# Mutating a nanobody against a MoaF-like protein

The target was a MoaF-like domain-containing protein from Flammeovirgaceae.

Target sequence: MNKKDLAGKTLVYAYDNGESYQLDFEEKLVKWTCIAGSAKGYSGTEIYDFAEVAPDILFVSWLEKSREVVSAVFNLNTMKVFCSYVYEMEKHQWEGKIISFSGR

Starting nanobody, numbered sequentially: QVQLQESGGGLVQPGGSLRLSCAASGSTSIFFAMGWYRQDPGKGRELVALITIDGSTKYAGSVKGRFTISRDNAKNTVYLEMSSLKPEDTAVYYCNAKKTHRKIDGSEFWGQGTQVTVSS

Co-folded model of the target and the binder:
């Protein structure tokens, strides 16, 4: 799987902290939307990097306009997400579950 | 230490205008979102308007078309232009700022509030 294969797909996931997100992939851009939690309804569009690091294990990363660095692993075999997030020189890590991965 | 400094509140007659300002200090990062909430005594705090770092805005239905939110990212400052003010706009207005859309402790800040009173 490459970025062309990812284009048109939508990924929905929820972190254990109660916040949930939707990612809408294009070939070069990803739109993230907060769909549950205190930031519900906020969204952004970012240039992303992608690798399928093993079968059905997706590594996605981007830099947000606020200079926040996001790195996430989506394991479609276990339906788990792991996210590393860097803001103001501090690292944060969350885990959660994948709700859906669908496209076209 | 992030601090929010509000200004521009006061007493105004119905139909009048006010401009609220809120300047953030103590952070070198541009805030993901800044906005205004208001509260009457004995009631919960309600959203008035918010603006995100990319300029997207949301307004409470009761103020849409009368209030305009804007921000200056270089100054970490948010503004609320209030026009056609009504007695029901009387409230304490609170500035709110979020460093990130992520749930991180210590990433949301509130001002002390500024009183807006619309009365003859």
């Amino acid at each position: 799987m490459n970025k062309k294969d990812l284009a048109g797909k939508t990924l929905v996931y929820a972190y254990d902290n109660g916040e949930s997100y939707q990612l809408d992939f294009e070939e070069k851009l990803v739109k993230w939307t907060c769909i549950a939690g205190s930031a519900k309804g906020y969204s952004g569009t970012e240039i992303y990097d992608f690798a399928e690091v093993a079968p059905d294990i997706l590594f996605v990363s981007w830099l947000e306009k606020s200079r926040e660095v996001v790195s996430a692993v989506f394991n479609l075999n276990t339906m788990k997400v792991f996210c590393s997030y860097v803001y103001e020189m501090e690292k944060h890590q969350w885990e959660g579950k994948i709700i859906s991965f669908s496209g076209r | 230490q992030v601090q929010l400094q509000e200004s521009g509140g006061g007493l105004v007659q119905p139909g009048g205008s006010l401009r609220l300002s809120c300047a953030a200090s103590g952070s070198t990062s541009i805030f993901f979102a800044m906005g205004w909430y208001r509260q009457d005594p004995g009631k919960g705090r309600e959203l008035v308007a918010l603006i995100t770092i990319d300029g997207s805005t949301k307004y409470a239905g009761s103020v849409k078309g009368r209030f305009t939110i804007s921000r200056d990212n270089a100054k970490n400052t948010v503004y609320l232009e209030m026009s056609s003010l009504k007695p029901e706009d009387t409230a304490v207005y609170y500035c709110n700022a979020k460093k990130t859309h992520r749930k991180i402790d210590g990433s949301e800040f509130w001002g002390q509030g500024t009183q807006v009173t619309v009365s003859s």

Every structure here, and every gain, loss or tie in binding, was computed rather than measured.

## 1. K58Y and K103F

Predicted affinity fell with K58Y and K103F. The nanobody's Lys58 (CDR2) and Lys103 (CDR3) had hydrogen-bonded to the target backbone at Gly41 and Asn17, respectively. With aromatic rings replacing both, no reliable binding geometry emerged, so the starting design remained the incumbent.

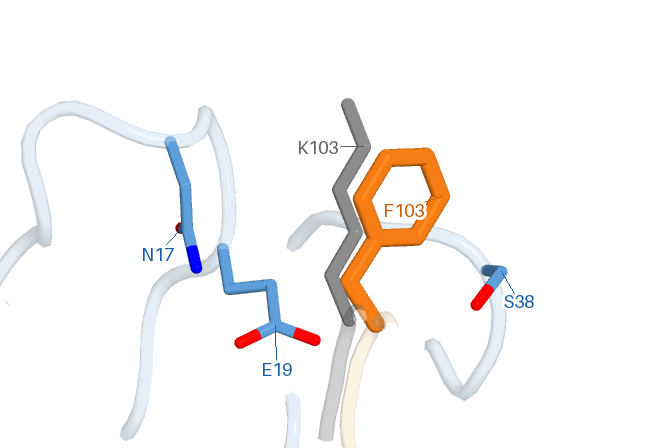
K103F near target Asn17, Glu19 and Ser38, with the old side chain gray, the new one orange and target residues blue. Throughout, dashed lines are the polar contacts of just the one model drawn; some don't hold up in repeat predictions, and the text doesn't count them.

## 2. D54E

D54E, in CDR2, was predicted to be neutral and was not kept. Aspartate had only grazed target Ser43. The longer glutamate reached Gly44 and formed a salt bridge with Lys65, but also approached the negatively charged Glu46. Attraction and repulsion may have cancelled.

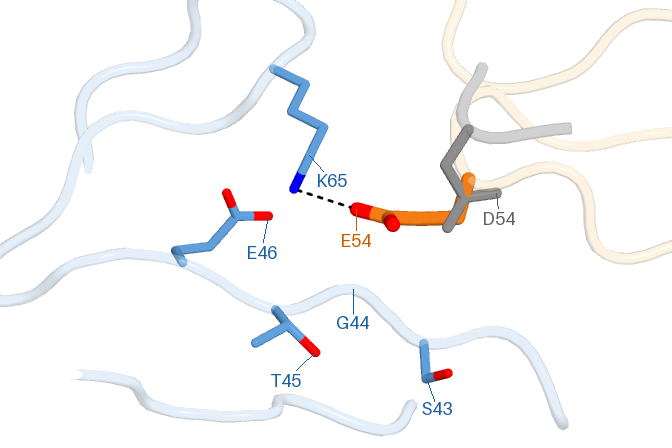
D54E near target Ser43, Glu46 and Lys65.

## 3. S29K and K103M

S29K with K103M was predicted to boost binding, and this mutant became the incumbent. In CDR1, position 29 traded a hydrogen bond to target Glu88 for a salt bridge with Glu68. Met103 lost the bond to Asn17 but preserved the packing and backbone hydrogen bond with Glu19, neither of which requires a charge. The nanobody's Arg102 also gained packing against target Tyr15 and Glu19. Either mutation could have driven the gain.

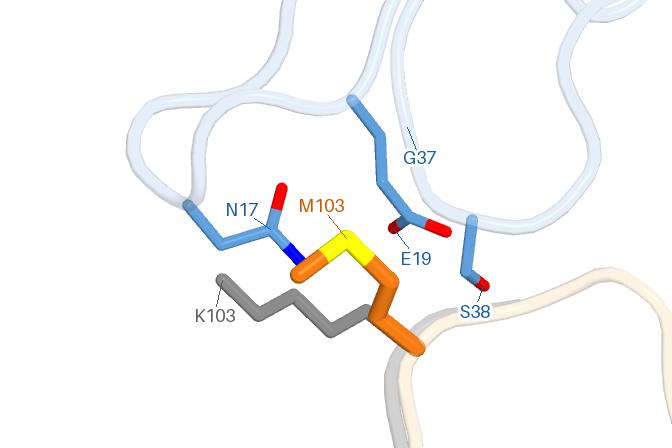
K103M near target Asn17 and Glu19.

## 4. R102K and S107L

Two CDR3 mutations, R102K and S107L, sent predicted affinity sharply down and left no dependable model of the complex. Arg102 had lain against target Tyr15, Tyr21, Tyr85 and Trp94 while pairing with Glu19; Ser107 had just brushed Tyr87. Lysine lacks the flat guanidinium group that suits aromatic surroundings, though the bulkier leucine may also have interfered.

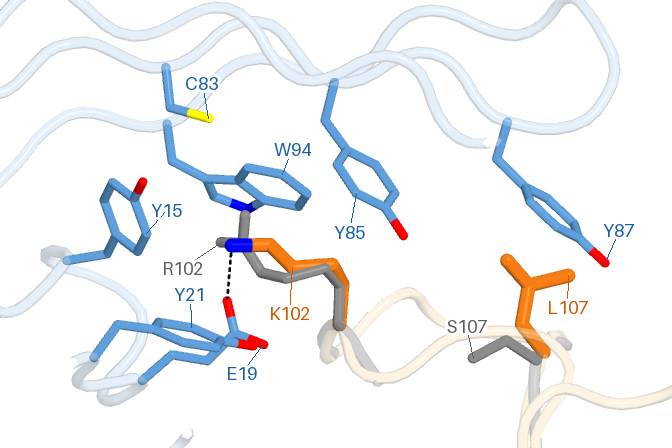
R102K and S107L with target Tyr15, Glu19, Tyr21, Tyr85, Tyr87 and Trp94.

## 5. K29S and H101P

K29S plus H101P was predicted to be strongly deleterious. The binding mode became uncertain. Reverting position 29 removed the charge that paired with target Glu68. In CDR3, His101 had hydrogen-bonded to target Tyr21 and Glu64 and packed against Trp32. Proline has neither a polar ring nor a backbone NH, so it probably could not sustain that network.

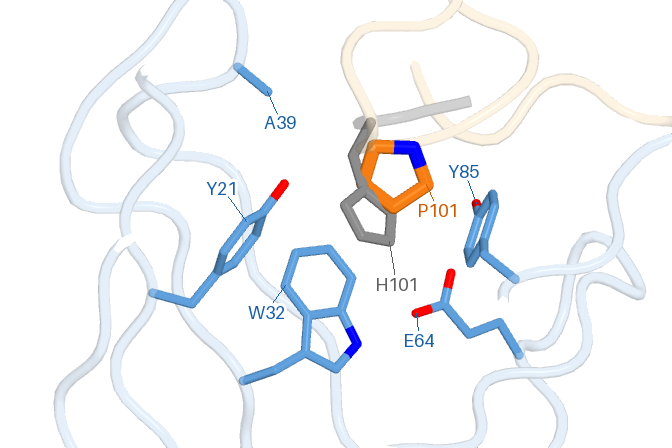
H101P near target Tyr21, Trp32 and Glu64.

## 6. A33F and H101D

Combining A33F with H101D was predicted to diminish binding. Phe33 in CDR1 added packing against target Ala39 and Tyr42, but the nanobody's Phe32 and Lys98 lost contact with that tyrosine. Asp101 still touched target Trp32 and made a backbone hydrogen bond to Ser38, yet gave up histidine's bonds and placed a negative charge beside Glu64, a likely penalty.

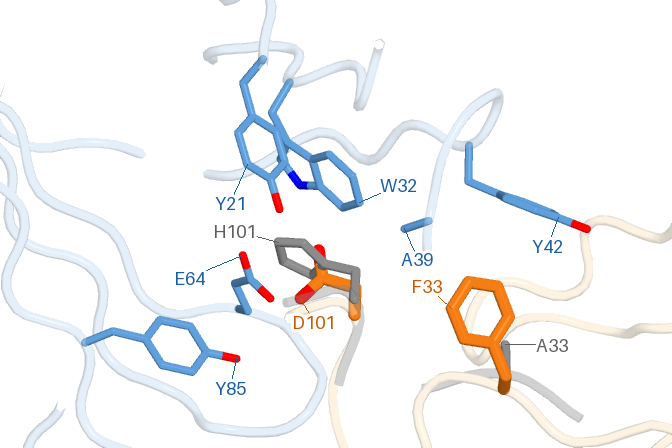
H101D and A33F with target Tyr21, Trp32, Ala39, Tyr42 and Glu64.

## 7. F32I and K98T

With F32I and K98T, predicted affinity fell steeply, and the nanobody could not be placed reliably. Phe32 in CDR1 had rested against target Trp32 and Tyr42, while Lys98 in CDR3 had touched Tyr42 and hydrogen-bonded to the Ser38 backbone. The shorter, branched replacements may have lacked the reach to cover this patch.

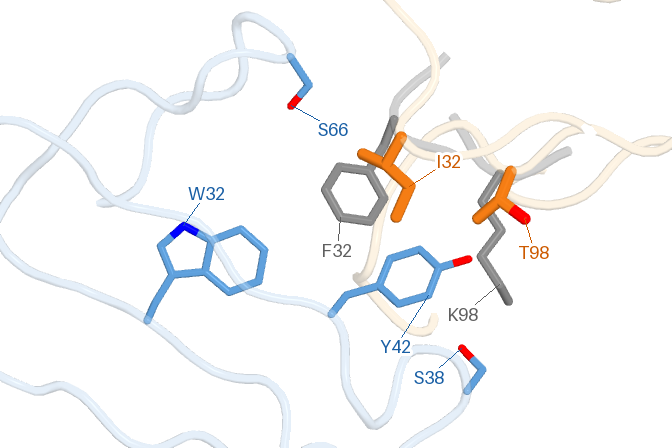
F32I and K98T with target Trp32, Ser38 and Tyr42.

## 8. K99A

K99A was predicted to be beneficial and became the incumbent. This CDR3 mutation sacrificed a salt bridge with target Glu88 but retained packing against Tyr87, which the nanobody's Lys29 now also touched. Exposed salt bridges often contribute little, and trimming the side chain may have let its neighbors settle closer.

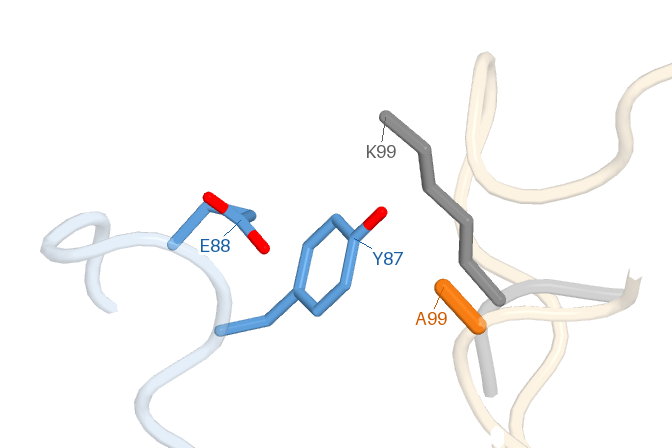
K99A beside target Tyr87 and Glu88.

## 9. T100H

Predicted affinity dropped with T100H in CDR3. Threonine had hydrogen-bonded to target Tyr85 and packed against Tyr87. Histidine touched both, plus Glu68, but lost the hydrogen bond, and the nanobody's Ile104 and Ser107 came away from Tyr87. The ring was probably too large for this spot.

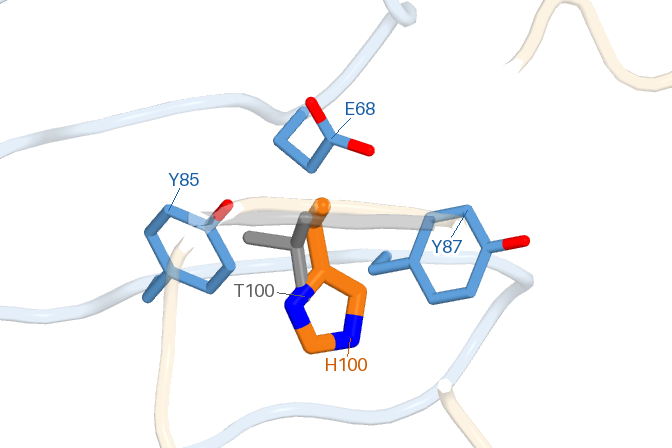
T100H among target Glu68, Tyr85 and Tyr87.

## 10. R102A

On its own, R102A was predicted to diminish binding. Alanine still touched target Tyr85 and Trp94, but lost Tyr15, Tyr21 and the Glu19 salt bridge. The neighboring His101 also lost its backbone hydrogen bond to target Tyr21, suggesting that arginine helped hold the loop in place.

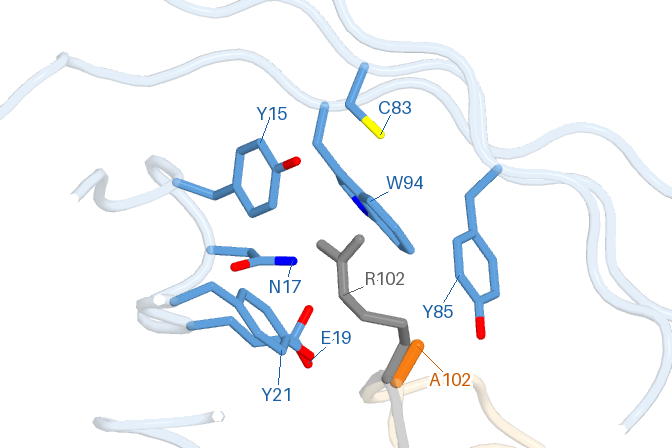
R102A among target Tyr15, Glu19, Tyr21, Tyr85 and Trp94.

## 11. T52E and F109I

The pair T52E and F109I caused a large fall in predicted affinity. Glu52 in CDR2 packed against target Tyr42, which threonine had only skimmed in the incumbent. Ile109 in CDR3 lost phenylalanine's faint contact with target Tyr87, and the nanobody's Lys29 left that ring too. These modest changes did not explain so large a drop.

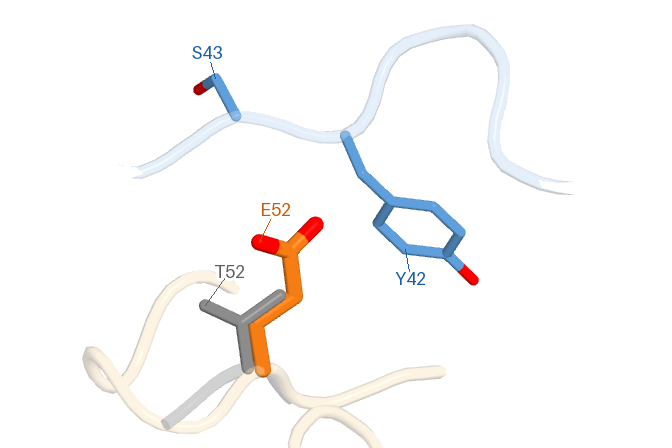
T52E beside target Tyr42 and Ser43.

## 12. D54S

D54S was predicted to be deleterious. Aspartate had made only marginal contact with target Ser43, and serine made no lasting contact. Farther away, the nanobody's His101 lost its backbone bond to target Tyr21. The local contacts offered little explanation, although glutamate's earlier tolerance suggested that negative charge mattered here.

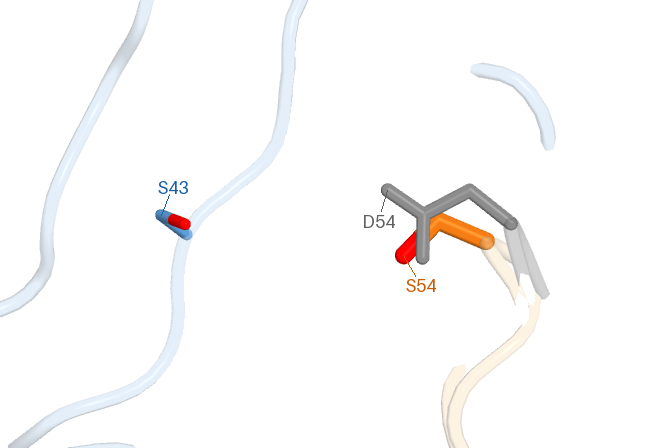
D54S near target Ser43.

## 13. L50S and K58I

Predicted affinity rose with L50S and K58I, and both CDR2 mutations entered the incumbent. Ser50 replaced leucine's packing against target Tyr42 with a hydrogen bond, while Ile58 packed against the ring that lysine had by then only grazed. A polar partner and a hydrophobic one plausibly suited tyrosine's mixed character, though neither mutation was tested alone.

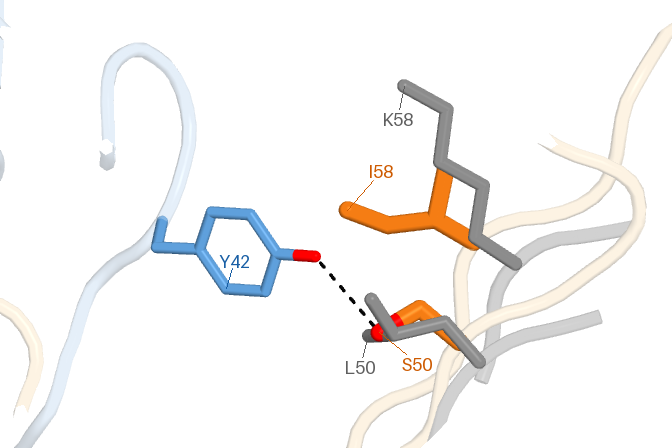
L50S and K58I around target Tyr42.

## 14. K29S and I104V

K29S together with I104V was predicted to diminish binding greatly. Ser29 regained its hydrogen bond to target Glu88 but lost lysine's links to Glu68 and the Ser66 backbone. In CDR3, Val104 still touched target Tyr87, His92 and Trp94 but no longer reached Tyr85. The nanobody's Arg102 also lost Tyr15 and Glu19, so the two shorter side chains may have loosened the wider interface.

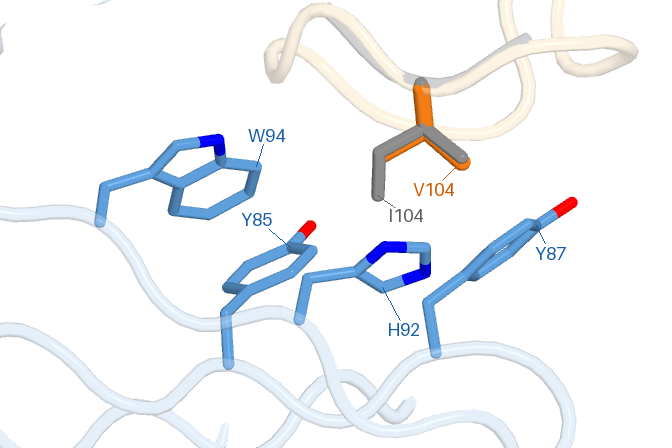
I104V among target Tyr85, Tyr87, His92 and Trp94.

## 15. F32I and D54G

F32I and D54G were predicted to be highly deleterious. Ile32 held on to target Tyr42 but lost Trp32, and Gly54 gave up the salt bridge that aspartate now made with target Lys65. The nanobody shifted, breaking the polar contacts of its Lys29 and Ser50. Both replaced residues may have helped set its orientation.

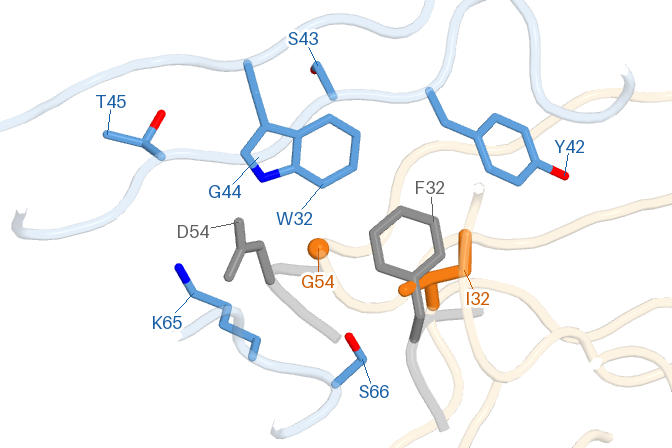
F32I and D54G with target Trp32, Tyr42 and Lys65.

## 16. I58Y and G106S

Predicted affinity declined with I58Y and G106S. Tyr58 made no stable target contact, forfeiting isoleucine's packing against Tyr42. Ser106 in CDR3 stayed at the fringe of target Tyr87, as glycine had. The lost packing was the more visible cause, but serine could also have restricted the loop.

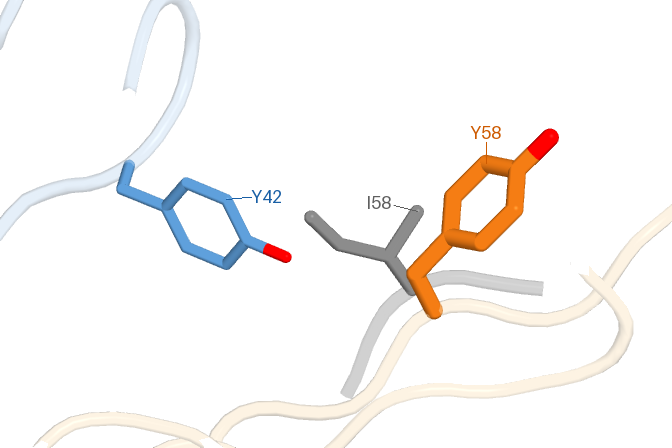
I58Y near target Tyr42.

## What the target wants

Mutant 13 was the best design, carrying S29K, L50S, K58I, K99A and K103M. Its predicted binding was far better than the starting nanobody's, with moderate confidence in the modelled interface.

Final sequence: QVQLQESGGGLVQPGGSLRLSCAASGSTKIFFAMGWYRQDPGKGRELVASITIDGSTIYAGSVKGRFTISRDNAKNTVYLEMSSLKPEDTAVYYCNAKATHRMIDGSEFWGQGTQVTVSS

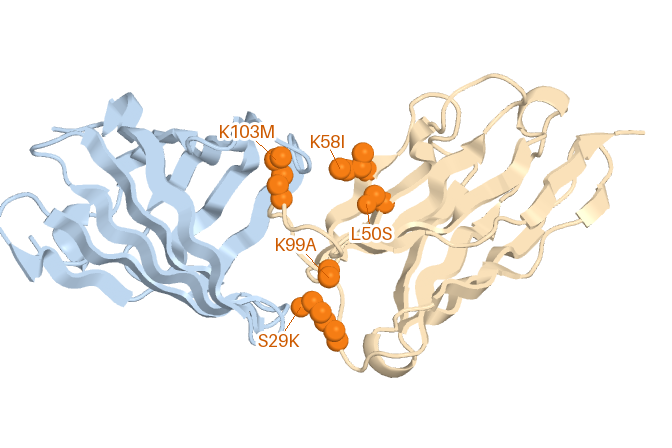
The final complex, with the target pale blue, the nanobody pale orange and mutated side chains as orange spheres.

The predictions favored a CDR3 fitted closely to the target's aromatic strands. That meant a small hydrogen-bonding residue at 100 for Tyr85, histidine at 101 for Tyr21 and Glu64, and arginine at 102 to lie among the rings and pair with Glu19. Alanine beat lysine at 99. The best design also had a flexible methionine at 103 against target Glu19 and a hydrophobic isoleucine at 104 spanning Tyr85, Tyr87, His92 and Trp94.

In the other loops, the predictions favored surrounding target Tyr42 with an aromatic residue at 32, a small hydroxyl at 50 and a branched hydrophobe at 58. They also favored a positive charge at 29 for target Glu68 and a negative one at 54 near Lys65. Several of these preferences came from paired mutations and remained tentative.

The changes to avoid, by these predictions, were adding bulk at 100, truncating Arg102 and removing the charge at 54. Replacing Phe32 or His101, shortening Ile104 and putting tyrosine at 58 also fared poorly, though only ever in pairs.